# A minibinder against a *Paenibacillus* phage integrase SAM-like domain

An arginine stood out from a loop at the binding site of this target, a phage integrase SAM-like domain-containing protein from *Paenibacillus*. Nearby lay hydrophobic side chains and two histidines, faced by a helical minibinder of 93 residues. All structures and binding outcomes here were computed, not measured.

Target: MSMIKEFEDWLIGNDNKILGRKLSKSSAYKYSRAINTISQDMIKEGLFEKSFYTNTSLQEIEKDILFIKNNKFFISKNQTGHNMYSVALDHFISFLQERD

Starting binder: SEEEKIKEAKEILKIVDKLLDRLEKLGKSKSEKNQIKAYMILLAIKELLAELVALGIVEFIEEIKKRARRGAKKVFGDNKEIDEALKKLFGNN

Structure prediction before any mutation:
Amino acid sequence: MSMIKEFEDWLIGNDNKILGRKLSKSSAYKYSRAINTISQDMIKEGLFEKSFYTNTSLQEIEKDILFIKNNKFFISKNQTGHNMYSVALDHFISFLQERD
Amino acid sequence: SEEEKIKEAKEILKIVDKLLDRLEKLGKSKSEKNQIKAYMILLAIKELLAELVALGIVEFIEEIKKRARRGAKKVFGDNKEIDEALKKLFGNN
């Protein structure tokens, strides 16, 4: 709960390094919720027990994201989503790295 | 609001169009400097496509991907390594 708002606020308040501009508020909202959507998909498949937002270990999260990026359900969803989900995950990694 | 999302999408589409035009121009001269610039443009387009999806504006995504792939091939060449890189950036056709 609080981490999802922290990530959303971080996306709004920090320049996208690739674009040299801030994300729109609408994009920041959607990206923060995409992390929960991905978490819920993995919980439904029996692969995770809890959301990324309850796990703050960068090392564990980076390992889990690598696993997700090779998971067939995620690959299909990400392709249909035109990489929006993988972009959101990459921003989430950057957020966690900056928190540490 | 819906009006705000449409305004945001129009701004993004203008930026994408400018980036695609720049990518096309870079393809007129094959140099390492132009390849670095083109790669940064492709990363920017990937980020902007993700924002369009987040806004629910998907009508132009496939055309943008096609233009980006075409422009990239002019700068980098048409080979297996470039095809695989483009698949990672923009997905399969």
């Amino acid at each position: 709960m609080s981490m999802i708002k922290e990530f959303e606020d971080w996306l709004i308040g920090n320049d996208n390094k690739i674009l040299g501009r801030k994300l729109s508020k609408s994009s920041a909202y959607k990206y923060s919720r995409a992390i929960n959507t991905i978490s819920q998909d993995m919980i439904k498949e029996g692969l995770f027990e809890k959301s990324f937002y309850t796990n703050t270990s960068l090392q564990e999260i980076e390992k889990d994201i690598l696993f997700i990026k090779n998971n067939k359900f995620f690959i299909s969803k990400n392709q249909t989503g035109h990489n929006m989900y993988s972009v959101a995950l990459d921003h989430f990694i950057s957020f966690l790295q900056e928190r540490d | 609001s819906e009006e705000e999302k449409i305004k945001e999408a129009k701004e993004i589409l203008k930026i994408v169009d400018k980036l695609l035009d720049r990518l096309e121009k870079l393809g007129k001269s094959k140099s390492e400097k132009n390849q670095i610039k083109a790669y940064m443009i492709l990363l920017a387009i990937k980020e902007l496509l993700a924002e369009l999806v987040a806004l629910g504006i998907v009508e132009f995504i496939e055309e943008i991907k096609k233009r980006a792939r075409r422009g990239a091939k002019k700068v980098f060449g048409d080979n297996k390594e470039i095809d695989e890189a483009l698949k990672k950036l923009f997905g399969n056709n």

## Trial 1

In silico, E51R+I61K sharply lowered affinity relative to the starting design. Binder E51, on helix 2, had formed a salt bridge with target R21 and hydrogen bonds to S24, S27 and Y31, while I61 on helix 3 lay against target H82. The variant had no reliable pose. An arginine facing R21 could have been repelled, though neither change was tested alone.

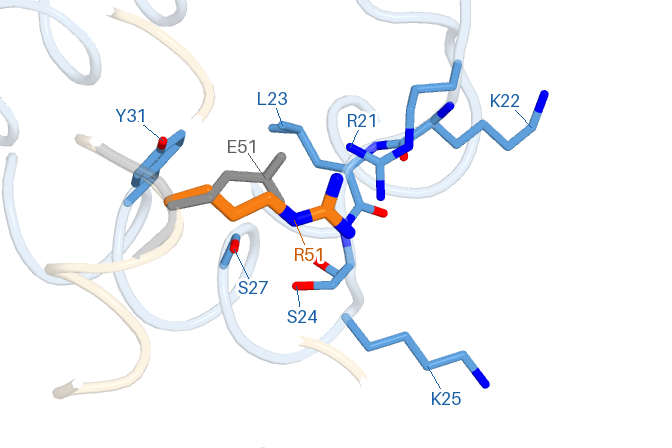
E51R laid onto the earlier pose near target R21, S24, S27 and Y31, with the old side chain gray, the new one orange and target residues blue. Dashes in these pictures mark polar contacts in a single prediction; a bond that most other predictions lack is treated as absent in the text.

## Trial 2

With A50P+E51D, predicted affinity fell far below that of the starting design. Binder A50 had nestled against target M84 and V87, and now no convincing complex emerged. Proline may have distorted helix 2, and aspartate, though still acidic, may have been too short for the contacts of E51.

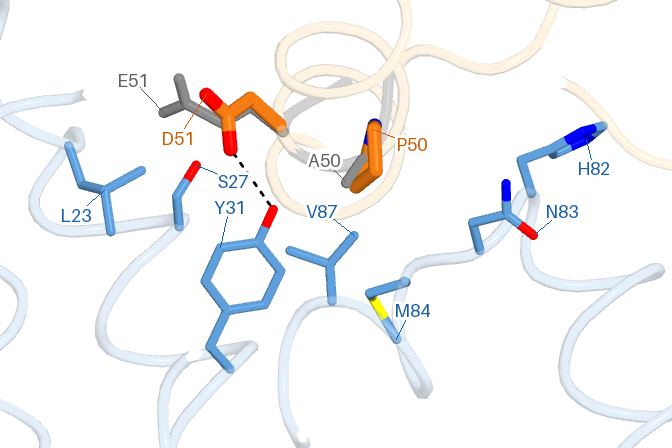
A50P+E51D near target S27, Y31, M84 and V87.

## Trial 3

V53K+N79F was worth a look because it weakened predicted binding. Lysine on helix 2 touched target G81, H82 and M84, as valine had, and binder loop position 79 made no stable contact either way. Binder A50 lost target M84, while E47 gained V87 and A54 gained M84. These shifts did not clearly explain the decline.

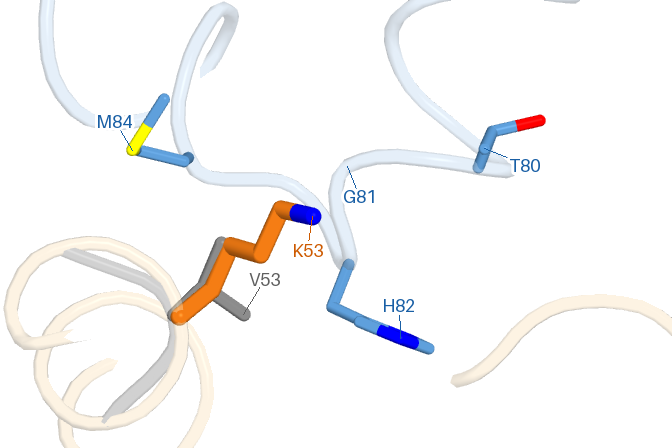
V53K beside target G81, H82 and M84.

## Trial 4

In silico, E8K+K65R greatly reduced affinity. Binder E8, on helix 1, had touched target S24 and hydrogen-bonded to S26, and K65 on helix 3 had bonded to H82. The variant could not be placed with confidence. Reversing a charge near target R21 was one possible cause, and the bulkier arginine another.

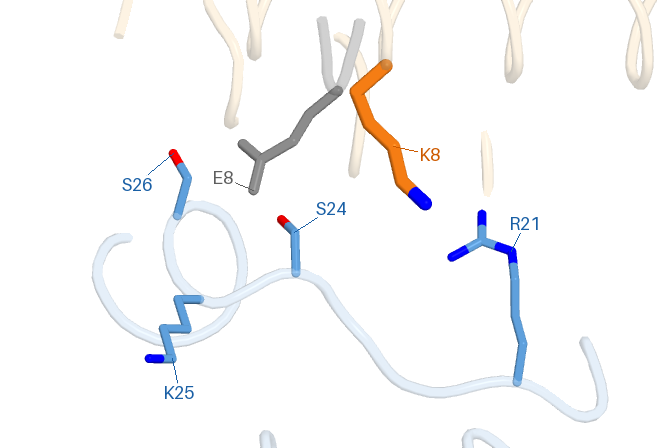
E8K near target R21, S24 and S26.

## Trial 5

With G91A+N92Q, predicted affinity improved, and the pair was carried forward as the current lead. In the binder's terminal loop, G91 had only grazed target N83, whereas alanine rested against target Q79. Position 92 brushed Q79 before and after. The added methyl group may have supplied packing or steadied the loop, although its effect was not isolated.

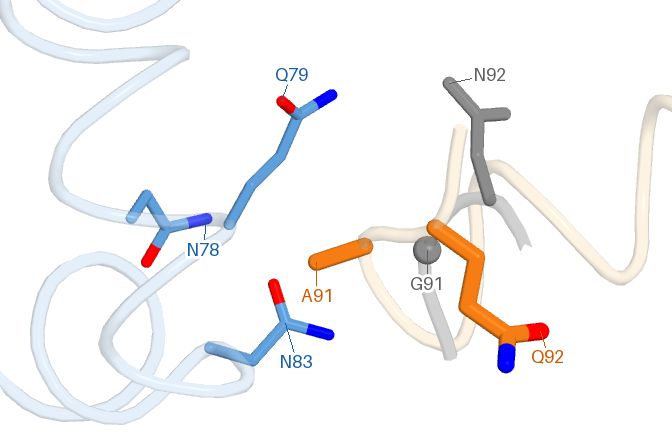
G91A+N92Q near target N78, Q79 and N83.

## Trial 6

E47K+E51R merited a look because it severely impaired predicted binding. Binder E47, on helix 2, had hydrogen-bonded to target N16 and H91 and lain against I18 and L19. No dependable pose remained. Reversing both charges probably disrupted those bonds along with the salt bridge from E51 to target R21.

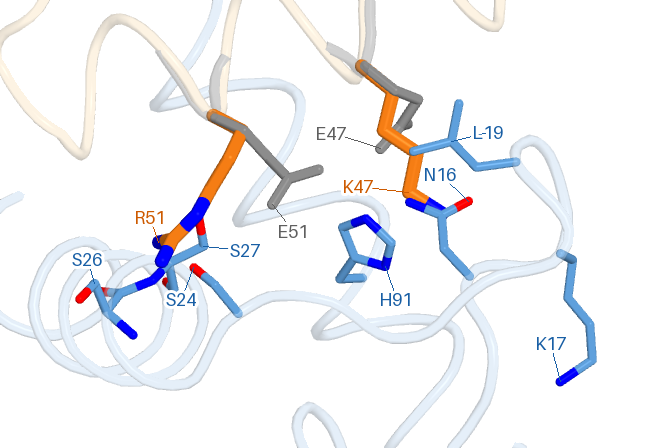
E47K+E51R laid onto the earlier pose near target N16, L19, S27 and H91.

## Trial 7

In silico, K46M cut affinity steeply. On helix 2, lysine had touched target N83 and V87, but methionine kept only V87, and binder V53 lost target G81. Lysine plausibly suited this mixed surface by offering a hydrocarbon stem to the valine and a polar tip near the asparagine.

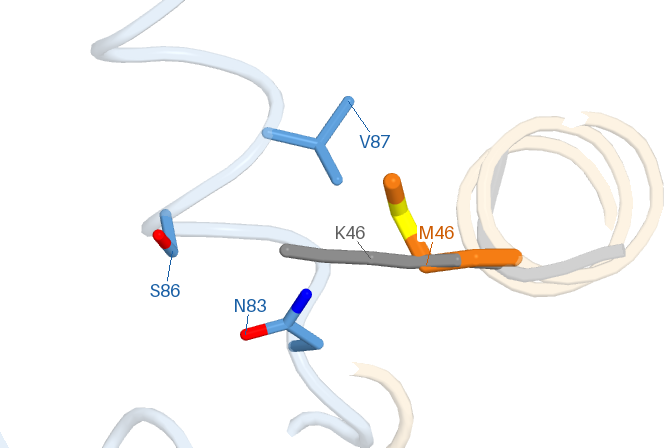
K46M beside target N83, S86 and V87.

## Trial 8

With K46F+L89W, predicted affinity dropped far below that of the current lead. Both binder positions had met target N83, with L89 on helix 4 bonding through its backbone. The model found no trustworthy pose. Losing lysine may have sufficed, given the previous trial, and two large rings may also have crowded the site.

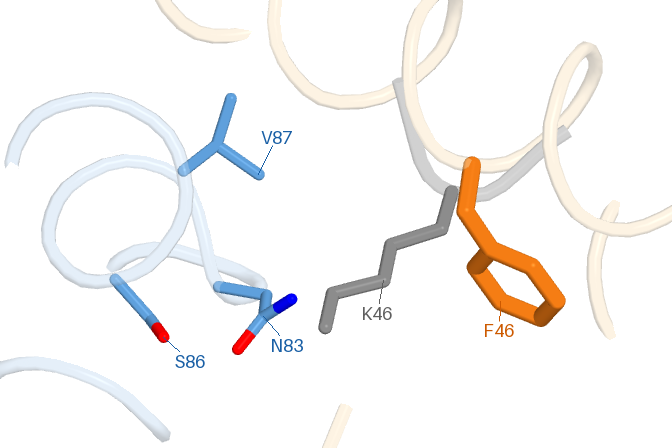
K46F beside target N83, S86 and V87.

## Trial 9

I15Q+A50M drew attention because it badly weakened predicted binding. Binder I15, on helix 1, had leaned on target R21, and A50 on M84 and V87. The variant's placement was uncertain. Methionine may have overfilled the space that alanine fitted, or glutamine may have supported the arginine less well.

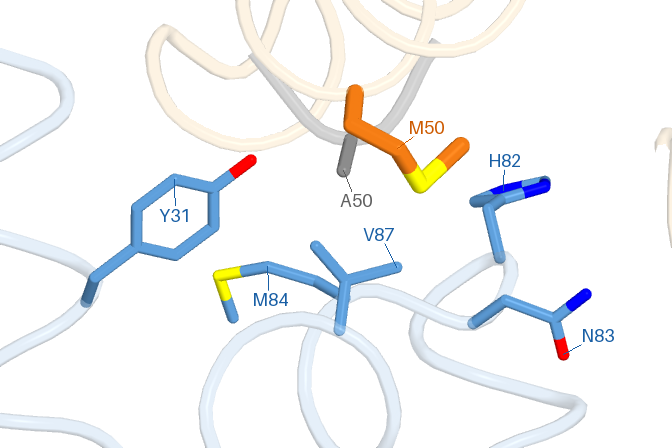
A50M near target Y31, M84 and V87.

## Trial 10

In silico, A44V+E47S lowered affinity by a wide margin. Valine on helix 2 pressed against target I18, which alanine had hardly reached. Serine, however, lost the bonds to target N16 and H91 and the packing on I18 and L19, merely skimming Y31 and V87. It was probably too short to replace glutamate.

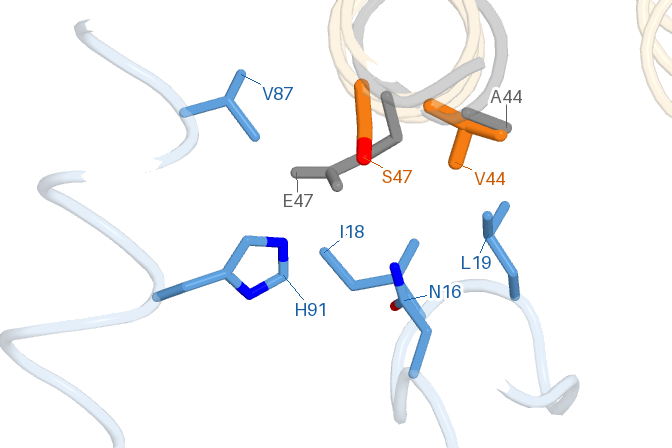
A44V+E47S near target N16, I18, L19 and H91.

## Trial 11

With F90W, predicted affinity diminished against the current lead. Both aromatic side chains, on binder helix 4, made only glancing contact with target N83, so the contacts left the loss unexplained.

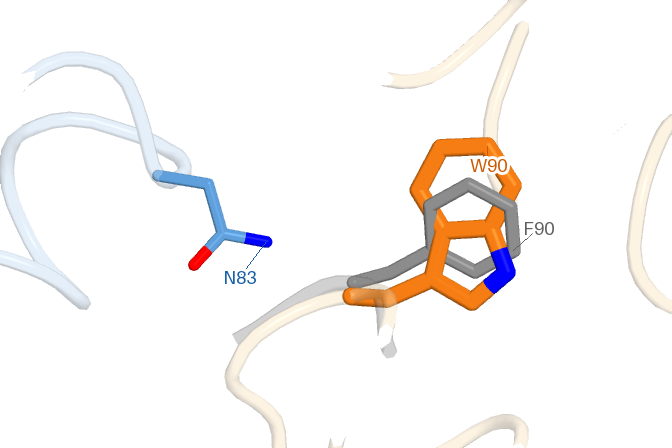
F90W near target N83.

## Trial 12

Q92E was worth a look because it left predicted binding about level. This binder loop position stayed at the fringe of target Q79, which may explain why a charge was tolerated. Binder E51 picked up a hydrogen bond to target S24 without evident benefit, and the current lead kept Q92.

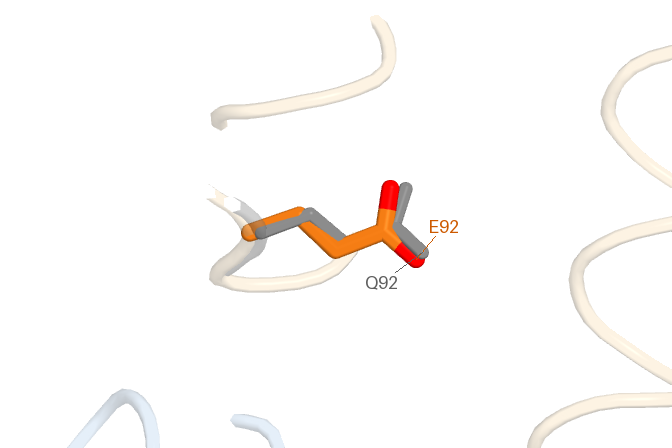
Q92E, with no target residue close enough to be drawn.

## Trial 13

In silico, K5N+V53E raised affinity, and the variant became the current lead. On helix 1, asparagine hydrogen-bonded to target S26, which lysine had scarcely touched. E53 kept valine's packing on target G81 and M84 and added a hydrogen bond to H82, while binder K65 lost its own bond to that histidine.

Elsewhere, binder E8 gained a salt bridge with target R21, E47 reached V87 and A54 reached M84, though E51 stopped packing against S27. The new polar pairings probably helped, but the credit could not be divided between the changes.

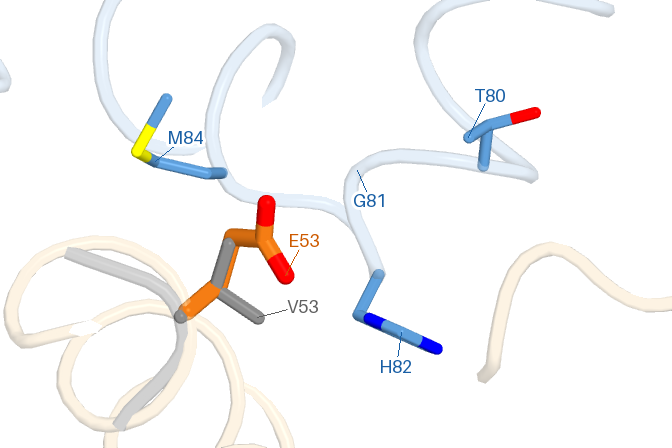
V53E beside target G81, H82 and M84.

## Trial 14

With E53Q+K65E, predicted affinity fell below that of the current lead. Glutamine preserved glutamate's contacts, including the bond to target H82, and binder position 65 still only brushed that histidine. Binder A50 lost target M84. Charge may have mattered, whether removed at 53 or reversed at 65.

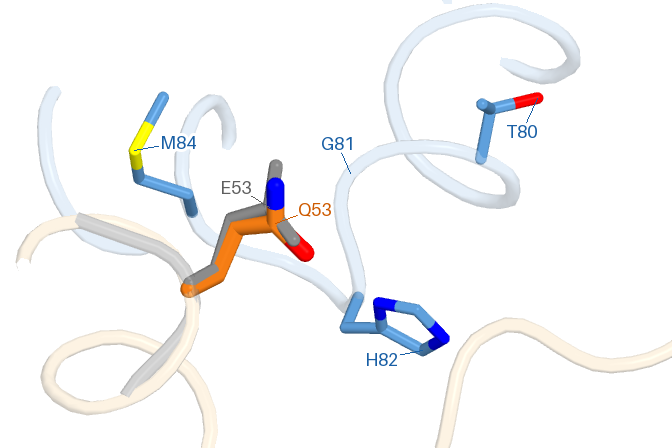
E53Q beside target G81, H82 and M84.

## Trial 15

E47S+E53N merited a look because it impaired predicted binding. Serine again gave up the bonds to target N16 and H91. The shorter N53 bonded to the backbone of target G81 and touched H82, whose hydrogen bond returned to binder K65. Binder K46, A50 and A54 lost target V87, M84 and Y31 respectively, suggesting that helix 2 sat less snugly.

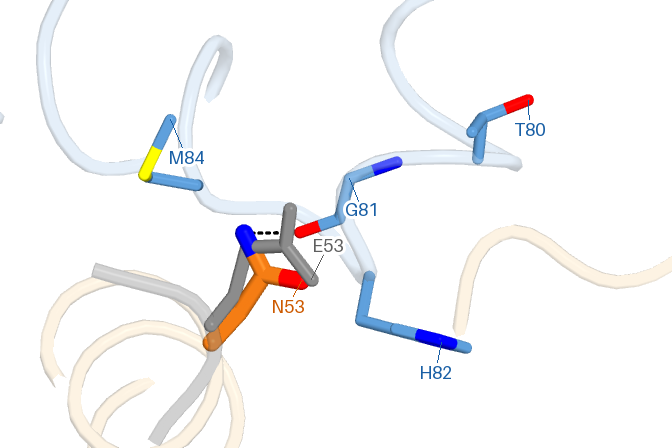
E53N beside target G81, H82 and M84.

## Trial 16

In silico, E8I+Q92N reduced affinity. Isoleucine still touched target S24 but could not form the salt bridge with R21, and binder position 92 remained marginal. Binder I15 also lost target R21, E47 lost V87 and A50 lost M84. The missing acid seemed the likelier cause, though it was not tested separately.

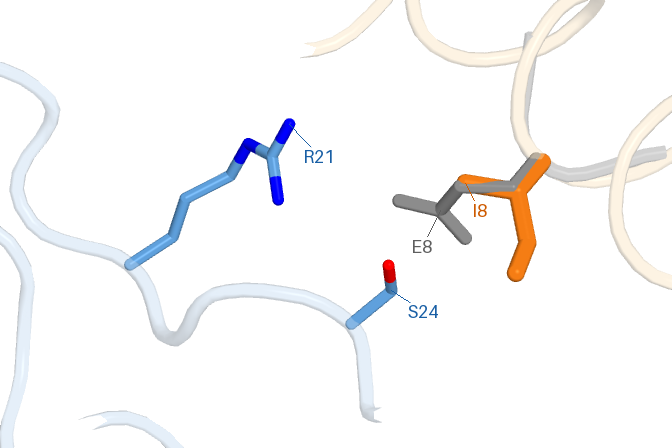
E8I near target R21 and S24.

## Trial 17

With K65I, predicted affinity improved, and the change joined the current lead. Lysine on helix 3 had by then only grazed target H82, and isoleucine made no lasting target contact. The contacts did not account for the gain, which may have been an indirect effect on the binder's own packing.

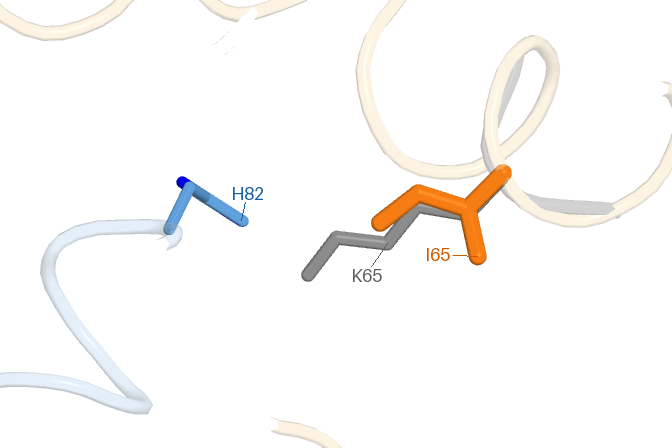
K65I near target H82.

## Trial 18

E47L+E51M was worth a look because it drastically weakened predicted binding. The binder adopted a different pose, in which neither new side chain held on to the target. Hydrophobic residues could not replace the bonds to target N16 and H91 or the salt bridge with R21, which had probably helped position helix 2.

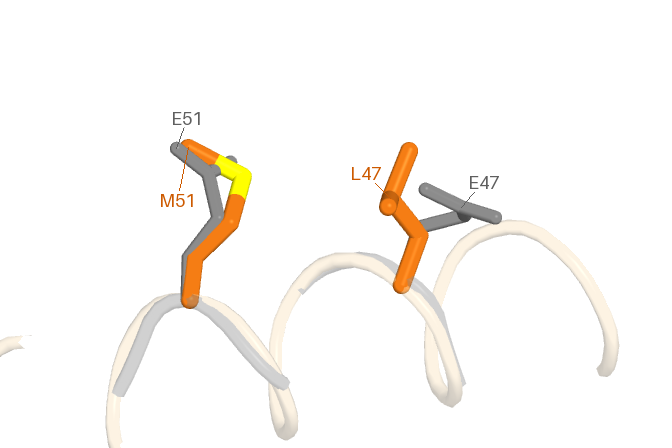
E47L+E51M, with the old binder laid onto the new pose and no target residue close enough to be drawn.

## The resulting design

The best design came from trial 17 and carried K5N+V53E+K65I+G91A+N92Q. Its interface was modelled with confidence, and its predicted binding was far better than at the start.

Final binder: SEEENIKEAKEILKIVDKLLDRLEKLGKSKSEKNQIKAYMILLAIKELLAELEALGIVEFIEEIIKRARRGAKKVFGDNKEIDEALKKLFAQN

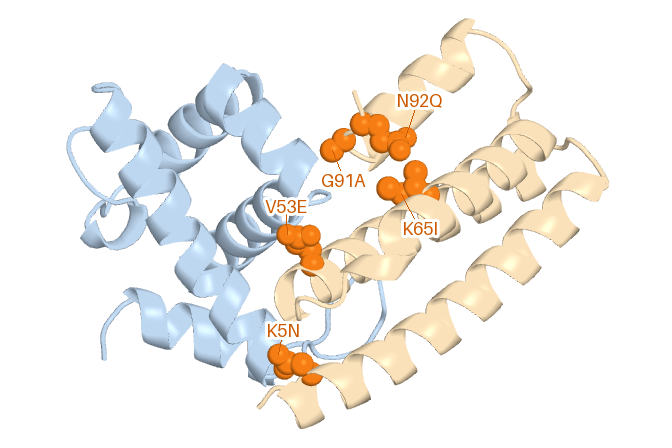
The final complex, with the target pale blue, the binder pale orange and side chains that differ from the start as orange spheres.

## What the target wants

The predictions favored an interface centered on binder helix 2, with glutamates at 47 for target N16 and H91, at 51 for R21, and at 53 for H82. They also favored lysine at 46 across target N83 and V87, and small alanine at 50 against M84 and V87. On helix 1, the preferred arrangement had E8 and I15 meeting target R21, and N5 bonding to S26. At the binder's edges, A91 against target Q79 and I65 accompanied gains, while position 92 accepted glutamine or glutamate.

The predictions argued against replacing the interface glutamates with basic, shorter or hydrophobic residues, and against hydrophobic residues at 46, proline or bulk at 50, and tryptophan at 90. Only the preferences for K46, I65 and F90, and the tolerance at 92, rested on single changes. The rest were inferred from paired changes and modelled contacts.